# Substitutions in a minibinder against a glyoxalase-like protein

Our target was a bacterial glyoxalase-like domain-containing protein.

Target sequence: MPSKRIQDTQQGLVVFAKNKRRVSAFYQLALDLKVEESASTHDLLRGHGYEIVVHAIPRKYAAEIKIAKPPVVREDTPFKPTFIVNDLEAVRTVANKTGGHLKPAEGAWRFRGCIVLDGWDPEGNVVQFKQQE

Starting binder: SNFLDKEKDVMYVLLPIFDLEFKDGRKKRQYADFIPLNPASVKKAGEEEQKRAVKSVKDFLKELPEIKEVKSISFEAKSFKNIDEIDDYIDKNQ

Structure prediction before any mutation:
């Protein structure tokens, strides 16, 4: 049988979180995802070609973590997850409600037909959002 | 729709509340993590969410051997402007 590339593109991400519920709420609302599974250890969020697991940091390690308000942004990471959304201002509203952040609109730039803004989730993990023009 | 009501600018959530007794005799009233309520779940008073919450806490409590008993389990269905208001509410009522 001929080998066949599966239909693209499910992009997967695992986010480890001290506060699973808050981080899960950010991604669920920002990306309009369905909660497919919810347990003490994780939430599985799906929709729009994305699969995001928000996984609780084991209590042993989580007890040593302090999340500032606002969070310290983790700008040193070599990765920046990128998400396509319908409305950057809707994402900003979600960020404000869930403890995340989307950078000011005047700092947006254009790249390959998208309006692009960076932000971070409620625990300071950097994310990028793109709105197609 | 999701658990955000844009017209009223609120988030609908279920707050589980547990009255715990510890093996050393201490008693504590404790809120568990909030649970999002979509509009269909609000109409049904969060029945399915309540069932899952009870199971989730029982699974969690199995990992904490210091707990003797869950004396009672109750639920509040509430709306809040944002997560900070949820925290403030819990702090006042716990």
């Amino acid at each position: 049988m001929p080998s066949k590339r599966i239909q693209d593109t499910q992009q997967g991400l695992v986010v480890f979180a001290k506060n699973k519920r808050r981080v899960s709420a950010f991604y669920q609302l920002a990306l309009d995802l369905k909660v497919e599974e919810s347990a003490s250890t994780h939430d599985l969020l799906r929709g729009h070609g994305y699969e995001i697991v928000v996984h609780a940091i084991p209590r042993k390690y989580a007890a040593e973590i302090k999340i500032a308000k606002p969070p310290v942004v983790r700008e040193d990471t070599p990765f920046k997850p990128t998400f396509i959304v319908n409305d950057l201002e809707a994402v900003r509203t979600v960020a404000n409600k869930t403890g995340g952040h989307l950078k000011p609109a005047e700092g947006a730039w254009r790249f390959r037909g998208c309006i692009v803004l960076d932000g971070w989730d409620p625990e300071g993990n950097v994310v990028q959002f793109k709105q197609q023009e | 729709s999701n658990f955000l009501d844009k017209e009223k600018d609120v988030m609908y959530v279920l707050l589980p509340i547990f009255d715990l007794e510890f093996k050393d005799g201490r008693k504590k009233r404790q809120y568990a993590d909030f649970i999002p309520l979509n509009p269909a779940s609000v109409k049904k008073a969060g029945e399915e969410e309540q069932k899952r919450a009870v199971k989730s806490v029982k699974d969690f409590l199995k990992e904490l051997p210091e707990i003797k008993e869950v004396k009672s389990i109750s639920f509040e269905a509430k709306s809040f402007k944002n997560i900070d208001e949820i925290d403030d509410y819990i702090d006042k009522n716990q």

Every structure and binding effect described here was computed, not measured.

## 1. D33I

We began in a binder loop, where D33I replaced an aspartate resting against the target's Arg21. This candidate was predicted to bind less strongly than the starting design. It had no reliable placement on the target, but we could infer that an acid suited the positive arginine better than a hydrocarbon did.

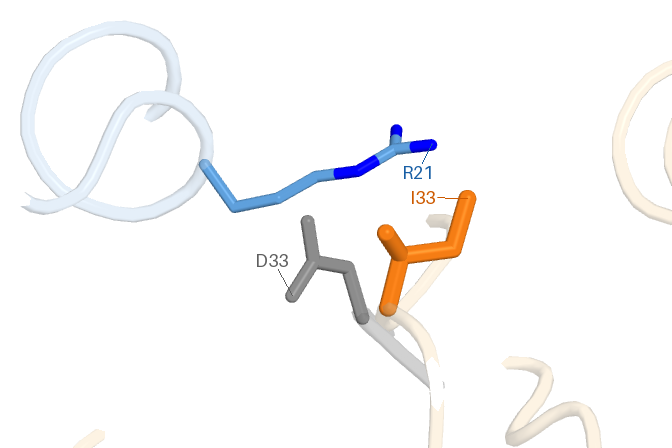
D33I on the earlier pose near target Arg21, with the old side chain gray, the new one orange and target residues blue. Each close-up shows one of several predicted models, with close polar atoms joined by dashes; the text goes by what most predictions agree on, which may be fewer bonds.

## 2. D9M/I83Q

Next came D9M/I83Q. The binder's Asp9 had formed a salt bridge with target Lys97, while Ile83 lay against target Arg22 and Thr98 and hydrogen-bonded to Lys97, backbone to backbone. There was reason to expect weaker binding from this pair. The pose was uncertain, and either the lost charge or the lost nonpolar packing could have been responsible.

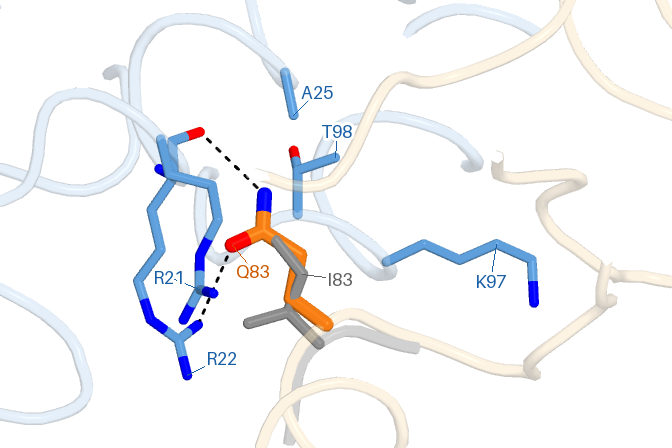
I83Q among target Arg21, Arg22, Ala25, Lys97 and Thr98.

## 3. M11Y

In the binder's first strand, M11Y changed a methionine that only grazed target Lys97. With this modification, predicted affinity fell. No trustworthy pose emerged, and so faint an original contact did little to explain the loss.

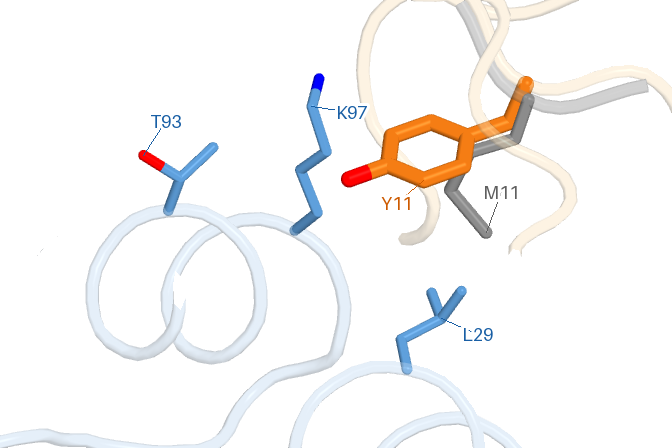
M11Y on the earlier pose, with target Leu29, Thr93 and Lys97.

## 4. D33L

D33L took us back to the aspartate beside target Arg21. When leucine went in, modelled affinity dropped, and the binder's placement was unclear. Two differently branched hydrocarbons had now fared alike, suggesting that charge or polarity mattered here.

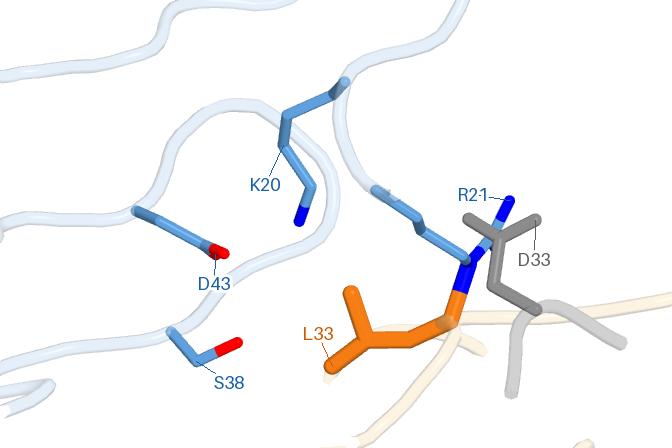
D33L with target Lys20, Arg21, Ser38 and Asp43.

## 5. D9Y

D9Y changed only the aspartate paired with target Lys97. The candidate was computed to bind less strongly than the best design so far, still the starting sequence. Its pose was unresolved, but neutral tyrosine could not have kept the salt bridge, a plausible cost for the earlier methionine too.

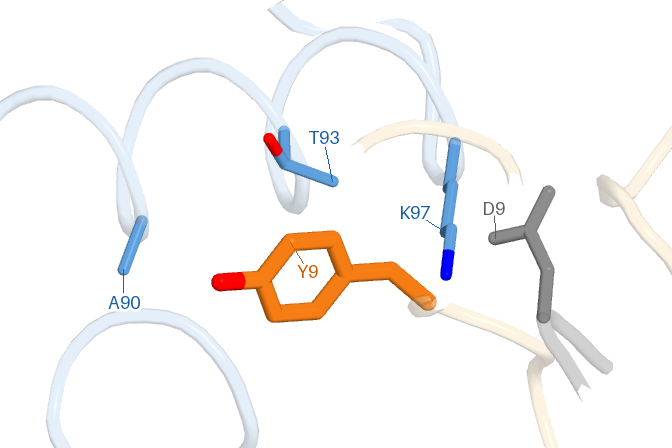
D9Y with target Ala90, Thr93 and Lys97.

## 6. D84L

Over in the binder's third helix, D84L removed an aspartate that formed a salt bridge with target Lys69. The substitution was expected to weaken binding. We had no dependable structure to inspect, though once again the likely cost was taking an acid away from a basic partner.

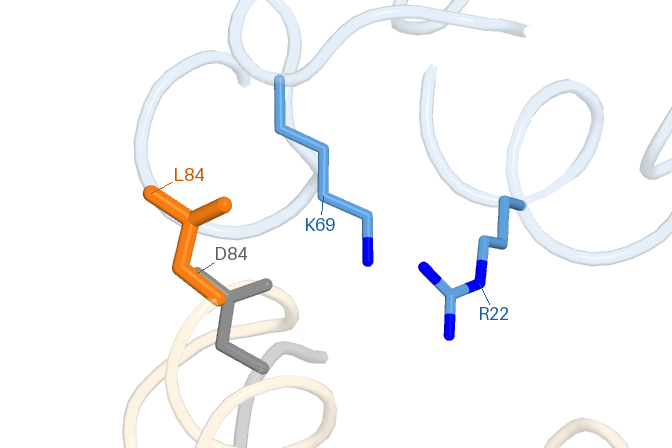
D84L with target Arg22 and Lys69.

## 7. F3I/I83W

F3I/I83W shrank the side chain lying on target Gln28 and Leu29 and enlarged the one against target Arg22 and Thr98. Through these changes, predicted affinity declined. The complex could not be placed with confidence. Both positions stayed hydrophobic, so shape may have mattered, although we could not tell at which.

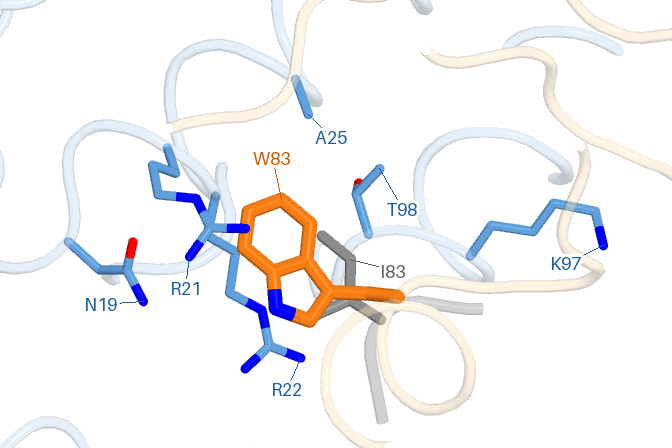
I83W among target Asn19, Arg21, Arg22, Ala25, Lys97 and Thr98.

## 8. F3V/F34Q

F3V/F34Q removed two aromatic rings from the binder. Phe3 had covered target Gln28 and Leu29, while Phe34 leaned on target Arg21 and hydrogen-bonded to it through the backbone. With both substitutions in, computed affinity fell. The new contacts were uncertain, but either ring might have supplied a broad packing surface that its replacement lacked.

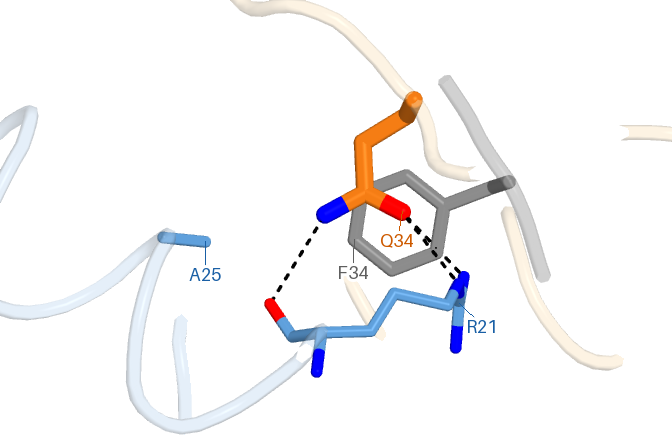
F34Q with target Arg21 and Ala25.

## 9. L4D/D9Q

L4D/D9Q altered two partners of target Lys97: the leucine packed against it and the aspartate paired with its charge. This candidate was predicted to bind less strongly than the best design so far, and it gave no convincing pose. An acid at position 4 apparently could not make up for what had been removed.

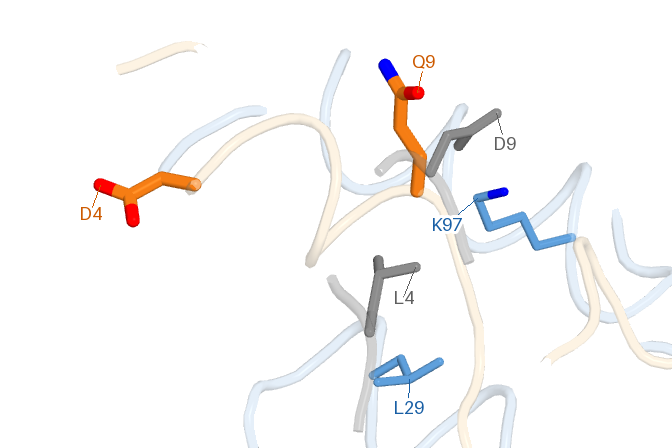
L4D/D9Q on the earlier pose, with target Leu29 and Lys97.

## 10. M11Q

M11Q put a polar amide in place of the methionine that brushed target Lys97. The calculation gave reason to expect weaker binding, and left the pose in doubt. Since tyrosine had also lost ground, methionine perhaps helped the binder's own packing. We still carried the starting design forward.

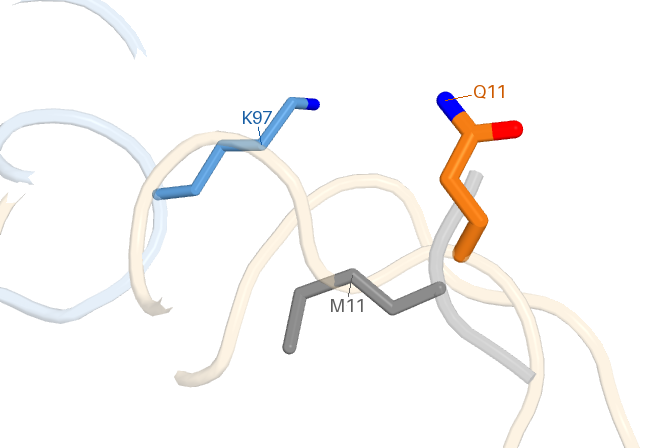
M11Q on the earlier pose, beside target Lys97.

## 11. R52I

In the binder's second helix, R52I replaced an arginine with no consistent target contact. Through this substitution, predicted affinity rose, and the candidate became the best design so far.

Isoleucine made no steady contact either. Elsewhere, binder Leu4 picked up target Leu29, and binder Phe3 let go of target Gln28. Removing a positive charge may have eased the approach to a basic surface, but the contacts did not settle the matter.

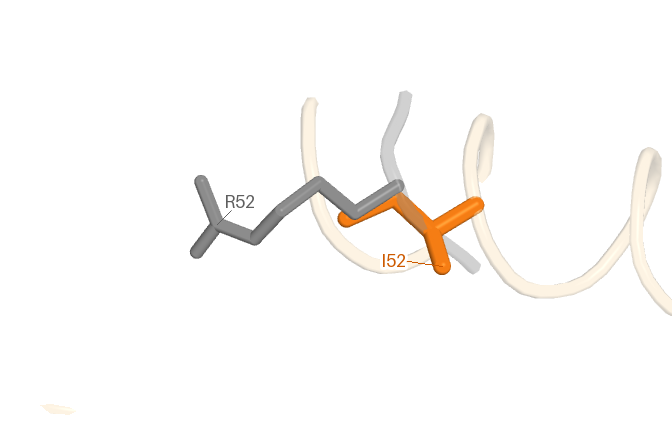
R52I, with no target residue close enough to be drawn.

## 12. D87E

D87E lengthened an acid in the third helix, which at this point formed salt bridges with target Arg22 and Lys69. When glutamate went in, modelled affinity rose sharply, and we kept it alongside R52I.

Glu87 bridged to Arg22 alone, and the pose shifted. Binder Ser1 hydrogen-bonded to the backbone of target Leu29, and binder Asn2 and Phe3 met target Asp32 and Gln28, respectively. Meanwhile, binder Leu4 left target Leu29 and Met11 left target Lys97. One extra methylene may have let the acid hold the arginine while the binder's N-terminus settled in.

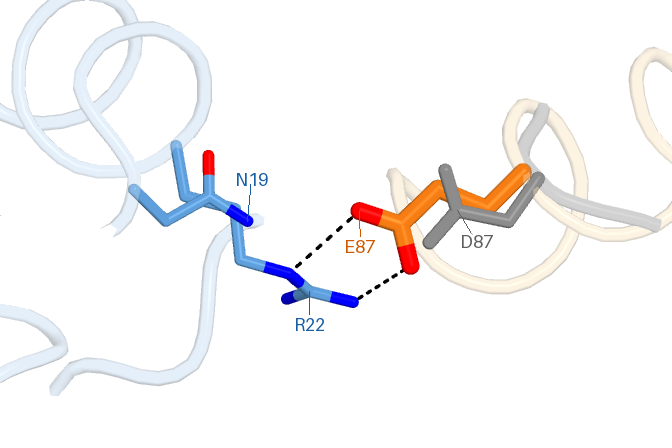
D87E with target Asn19 and Arg22, the old binder laid onto the new pose.

## 13. L4N/I52W

L4N/I52W changed Leu4, then against target Thr93, Val94 and Lys97, and Ile52, which by now reached target Val35 and Ser38. The candidate was predicted to bind far less strongly than the best design so far.

Trp52 kept the same partners, but Asn4 found no stable contact. The pose moved, bringing binder Lys8, Val10 and Met11 to target Lys97 while the first three binder residues lost contacts. That pointed toward the missing leucine, though the tryptophan's bulk could also have contributed.

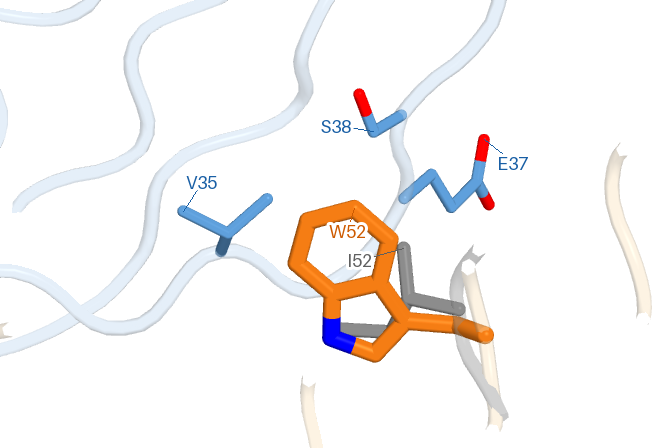
I52W with target Val35, Glu37 and Ser38.

## 14. V10A/I83D

V10A/I83D trimmed a valine that hardly reached target Lys97 and put a charge where isoleucine lay on target Arg22 and Thr98. There was reason to expect much weaker binding. No credible pose was found. Even beside an arginine, position 83 may have needed nonpolar packing, although we could not separate the two substitutions.

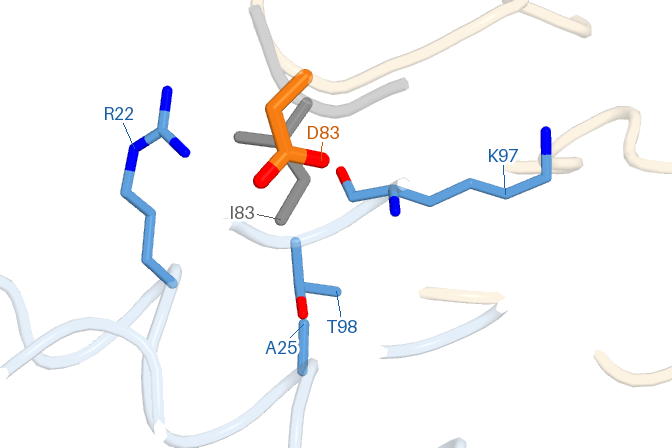
I83D on the earlier pose, with target Arg22, Ala25, Lys97 and Thr98.

## 15. P36F/L64N

P36F/L64N changed two loop residues, a proline touching target Gln28 and Leu29 and a leucine with no lasting target contact. So modified, the binder gained predicted affinity, and both substitutions were carried forward.

Phe36 kept the proline's partners and added target Ala25, which binder Phe34 gave up; Asn64 stayed off the interface. Binder Met11 regained target Lys97, and binder Asp33 formed a salt bridge with target Arg21, though close to the like charge of target Asp43. Binder Lys6 lost a salt bridge to the target's Asp87. The ring plausibly covered the nonpolar patch more fully, but neither substitution was tested alone.

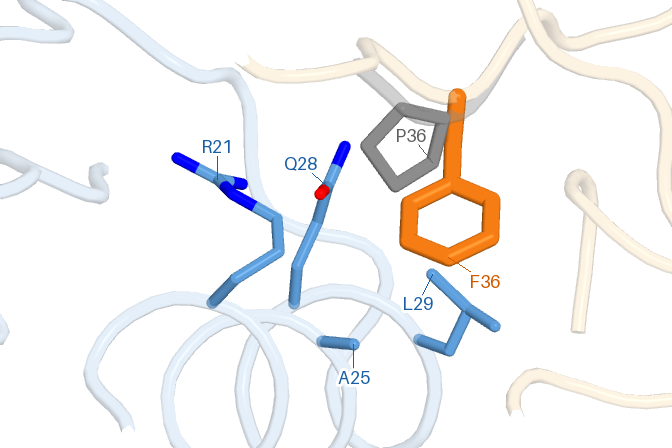
P36F with target Arg21, Ala25, Gln28 and Leu29.

## 16. F3R/E63I

F3R/E63I replaced the ring on target Gln28, Leu29 and Asp32, and a second-helix glutamate against target Ser40 and Thr41. When these went in, computed affinity fell steeply.

Ile63 kept the same neighbors. Arg3 still touched Gln28 and Leu29 and hydrogen-bonded to the backbone of target Leu33, but binder Ser1 and Asn2 lost their hydrogen bonds to target Leu29 and Asp32. A loosened N-terminus may have outweighed the new bond.

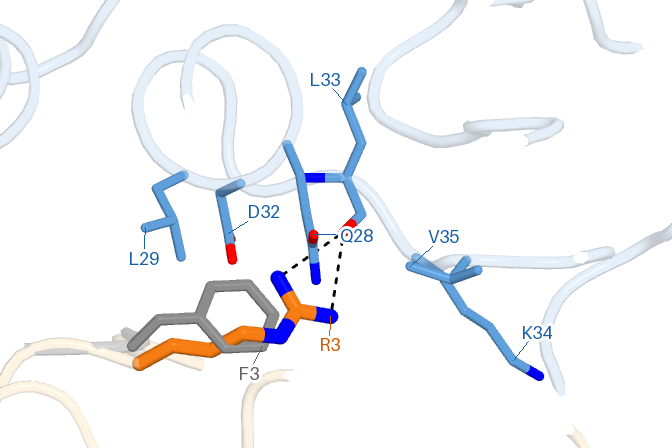
F3R with target Gln28, Leu29, Asp32 and Leu33.

## 17. S56L/D59W

S56L/D59W enlarged two second-helix residues, a serine that skimmed target Ser38 and an aspartate against target Ala39. This candidate was modelled as binding far less strongly than the best design so far.

Leu56 now pressed on Ser38, and Trp59 reached target Ala39 and His42. However, binder Phe36 lost target Gln28, and binder Ile52 lost target Val35. Extra bulk may have pried neighboring contacts apart.

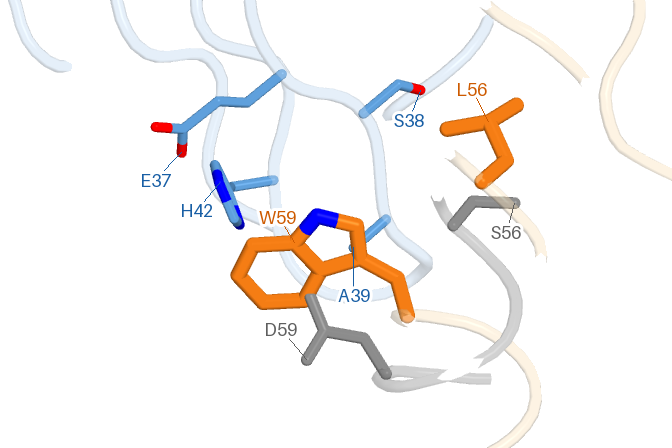
S56L/D59W with target Glu37, Ser38, Ala39 and His42.

## 18. F34E

F34E put an acid in place of the ring resting on target Arg21. The substitution was expected to make binding much weaker.

Glu34 ended up against target Ser38, with no salt bridge to the arginine. The pose shifted, binder Ile35 took up packing on Arg21, and the N-terminal hydrogen bonds were lost. Arginine offers a flat face and a hydrocarbon stem as well as a charge, and a ring probably suited those surfaces better than glutamate or the earlier glutamine.

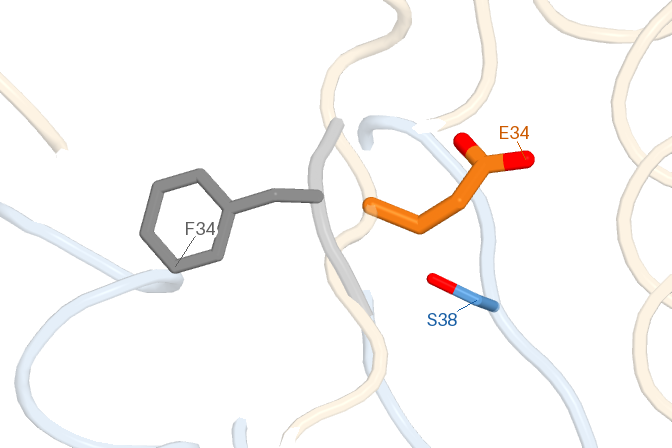
F34E with target Ser38, the old binder laid onto the new pose.

## 19. F36D/I83F

F36D/I83F exchanged the ring on target Ala25, Gln28 and Leu29 for an acid, and the isoleucine on target Arg22 and Thr98 for a ring. Through this pair, predicted affinity dropped greatly.

Asp36 formed a salt bridge with target Arg21, and Phe83 added target Arg21 and Ala25 to the isoleucine's contacts. Yet the packing at position 36 and the N-terminal hydrogen bonds vanished. Those losses seemingly outweighed the gains, with either substitution a possible cause.

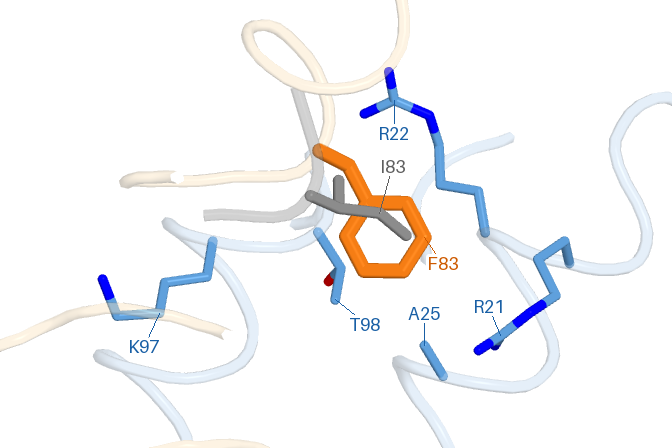
I83F among target Arg21, Arg22, Ala25, Lys97 and Thr98.

## What the predictions favored

The best design overall was candidate 15, carrying P36F/R52I/L64N/D87E. It was predicted to bind far more strongly than the starting design, with a confidently modelled interface.

Final sequence: SNFLDKEKDVMYVLLPIFDLEFKDGRKKRQYADFIFLNPASVKKAGEEEQKIAVKSVKDFLKENPEIKEVKSISFEAKSFKNIDEIEDYIDKNQ

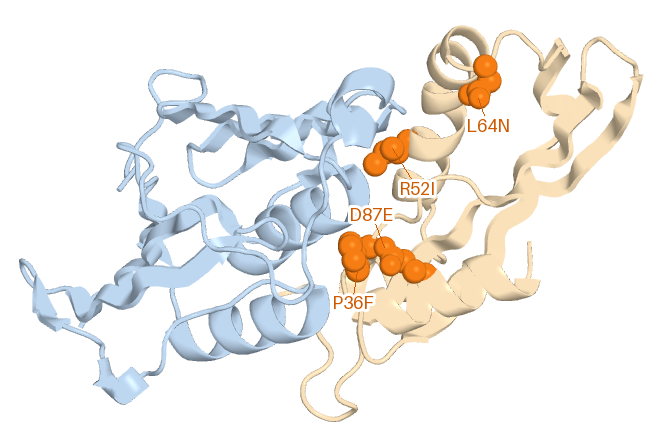
The final complex, with the target pale blue, the binder pale orange and the side chains of P36F/R52I/L64N/D87E as orange spheres.

So what did this target want? First, the predictions favored binder acids facing its basic residues: Asp9 at Lys97, Asp33 at Lys20 and Arg21, and Asp84 and Glu87 at Arg22. Reach seemed to count, since glutamate at 87 gave the clearest gain from a single substitution.

Second, they favored well-sized nonpolar side chains on the binder: Phe3 and Phe36 around target Gln28 and Leu29, Phe34 on target Arg21, Leu4 and Met11 on target Lys97, Ile52 by target Val35, and Ile83 against target Arg22 and Thr98. The evidence for positions 3, 4, 36 and 83 came only from paired substitutions.

Finally, they disfavored swapping those acids for hydrophobic residues, putting polar or charged groups at the packing positions, and adding bulk at 56 and 59 together. Candidates that lost the binder's N-terminal hydrogen bonds to target Leu29 and Asp32 were predicted to bind much more weakly, even when they gained salt bridges elsewhere.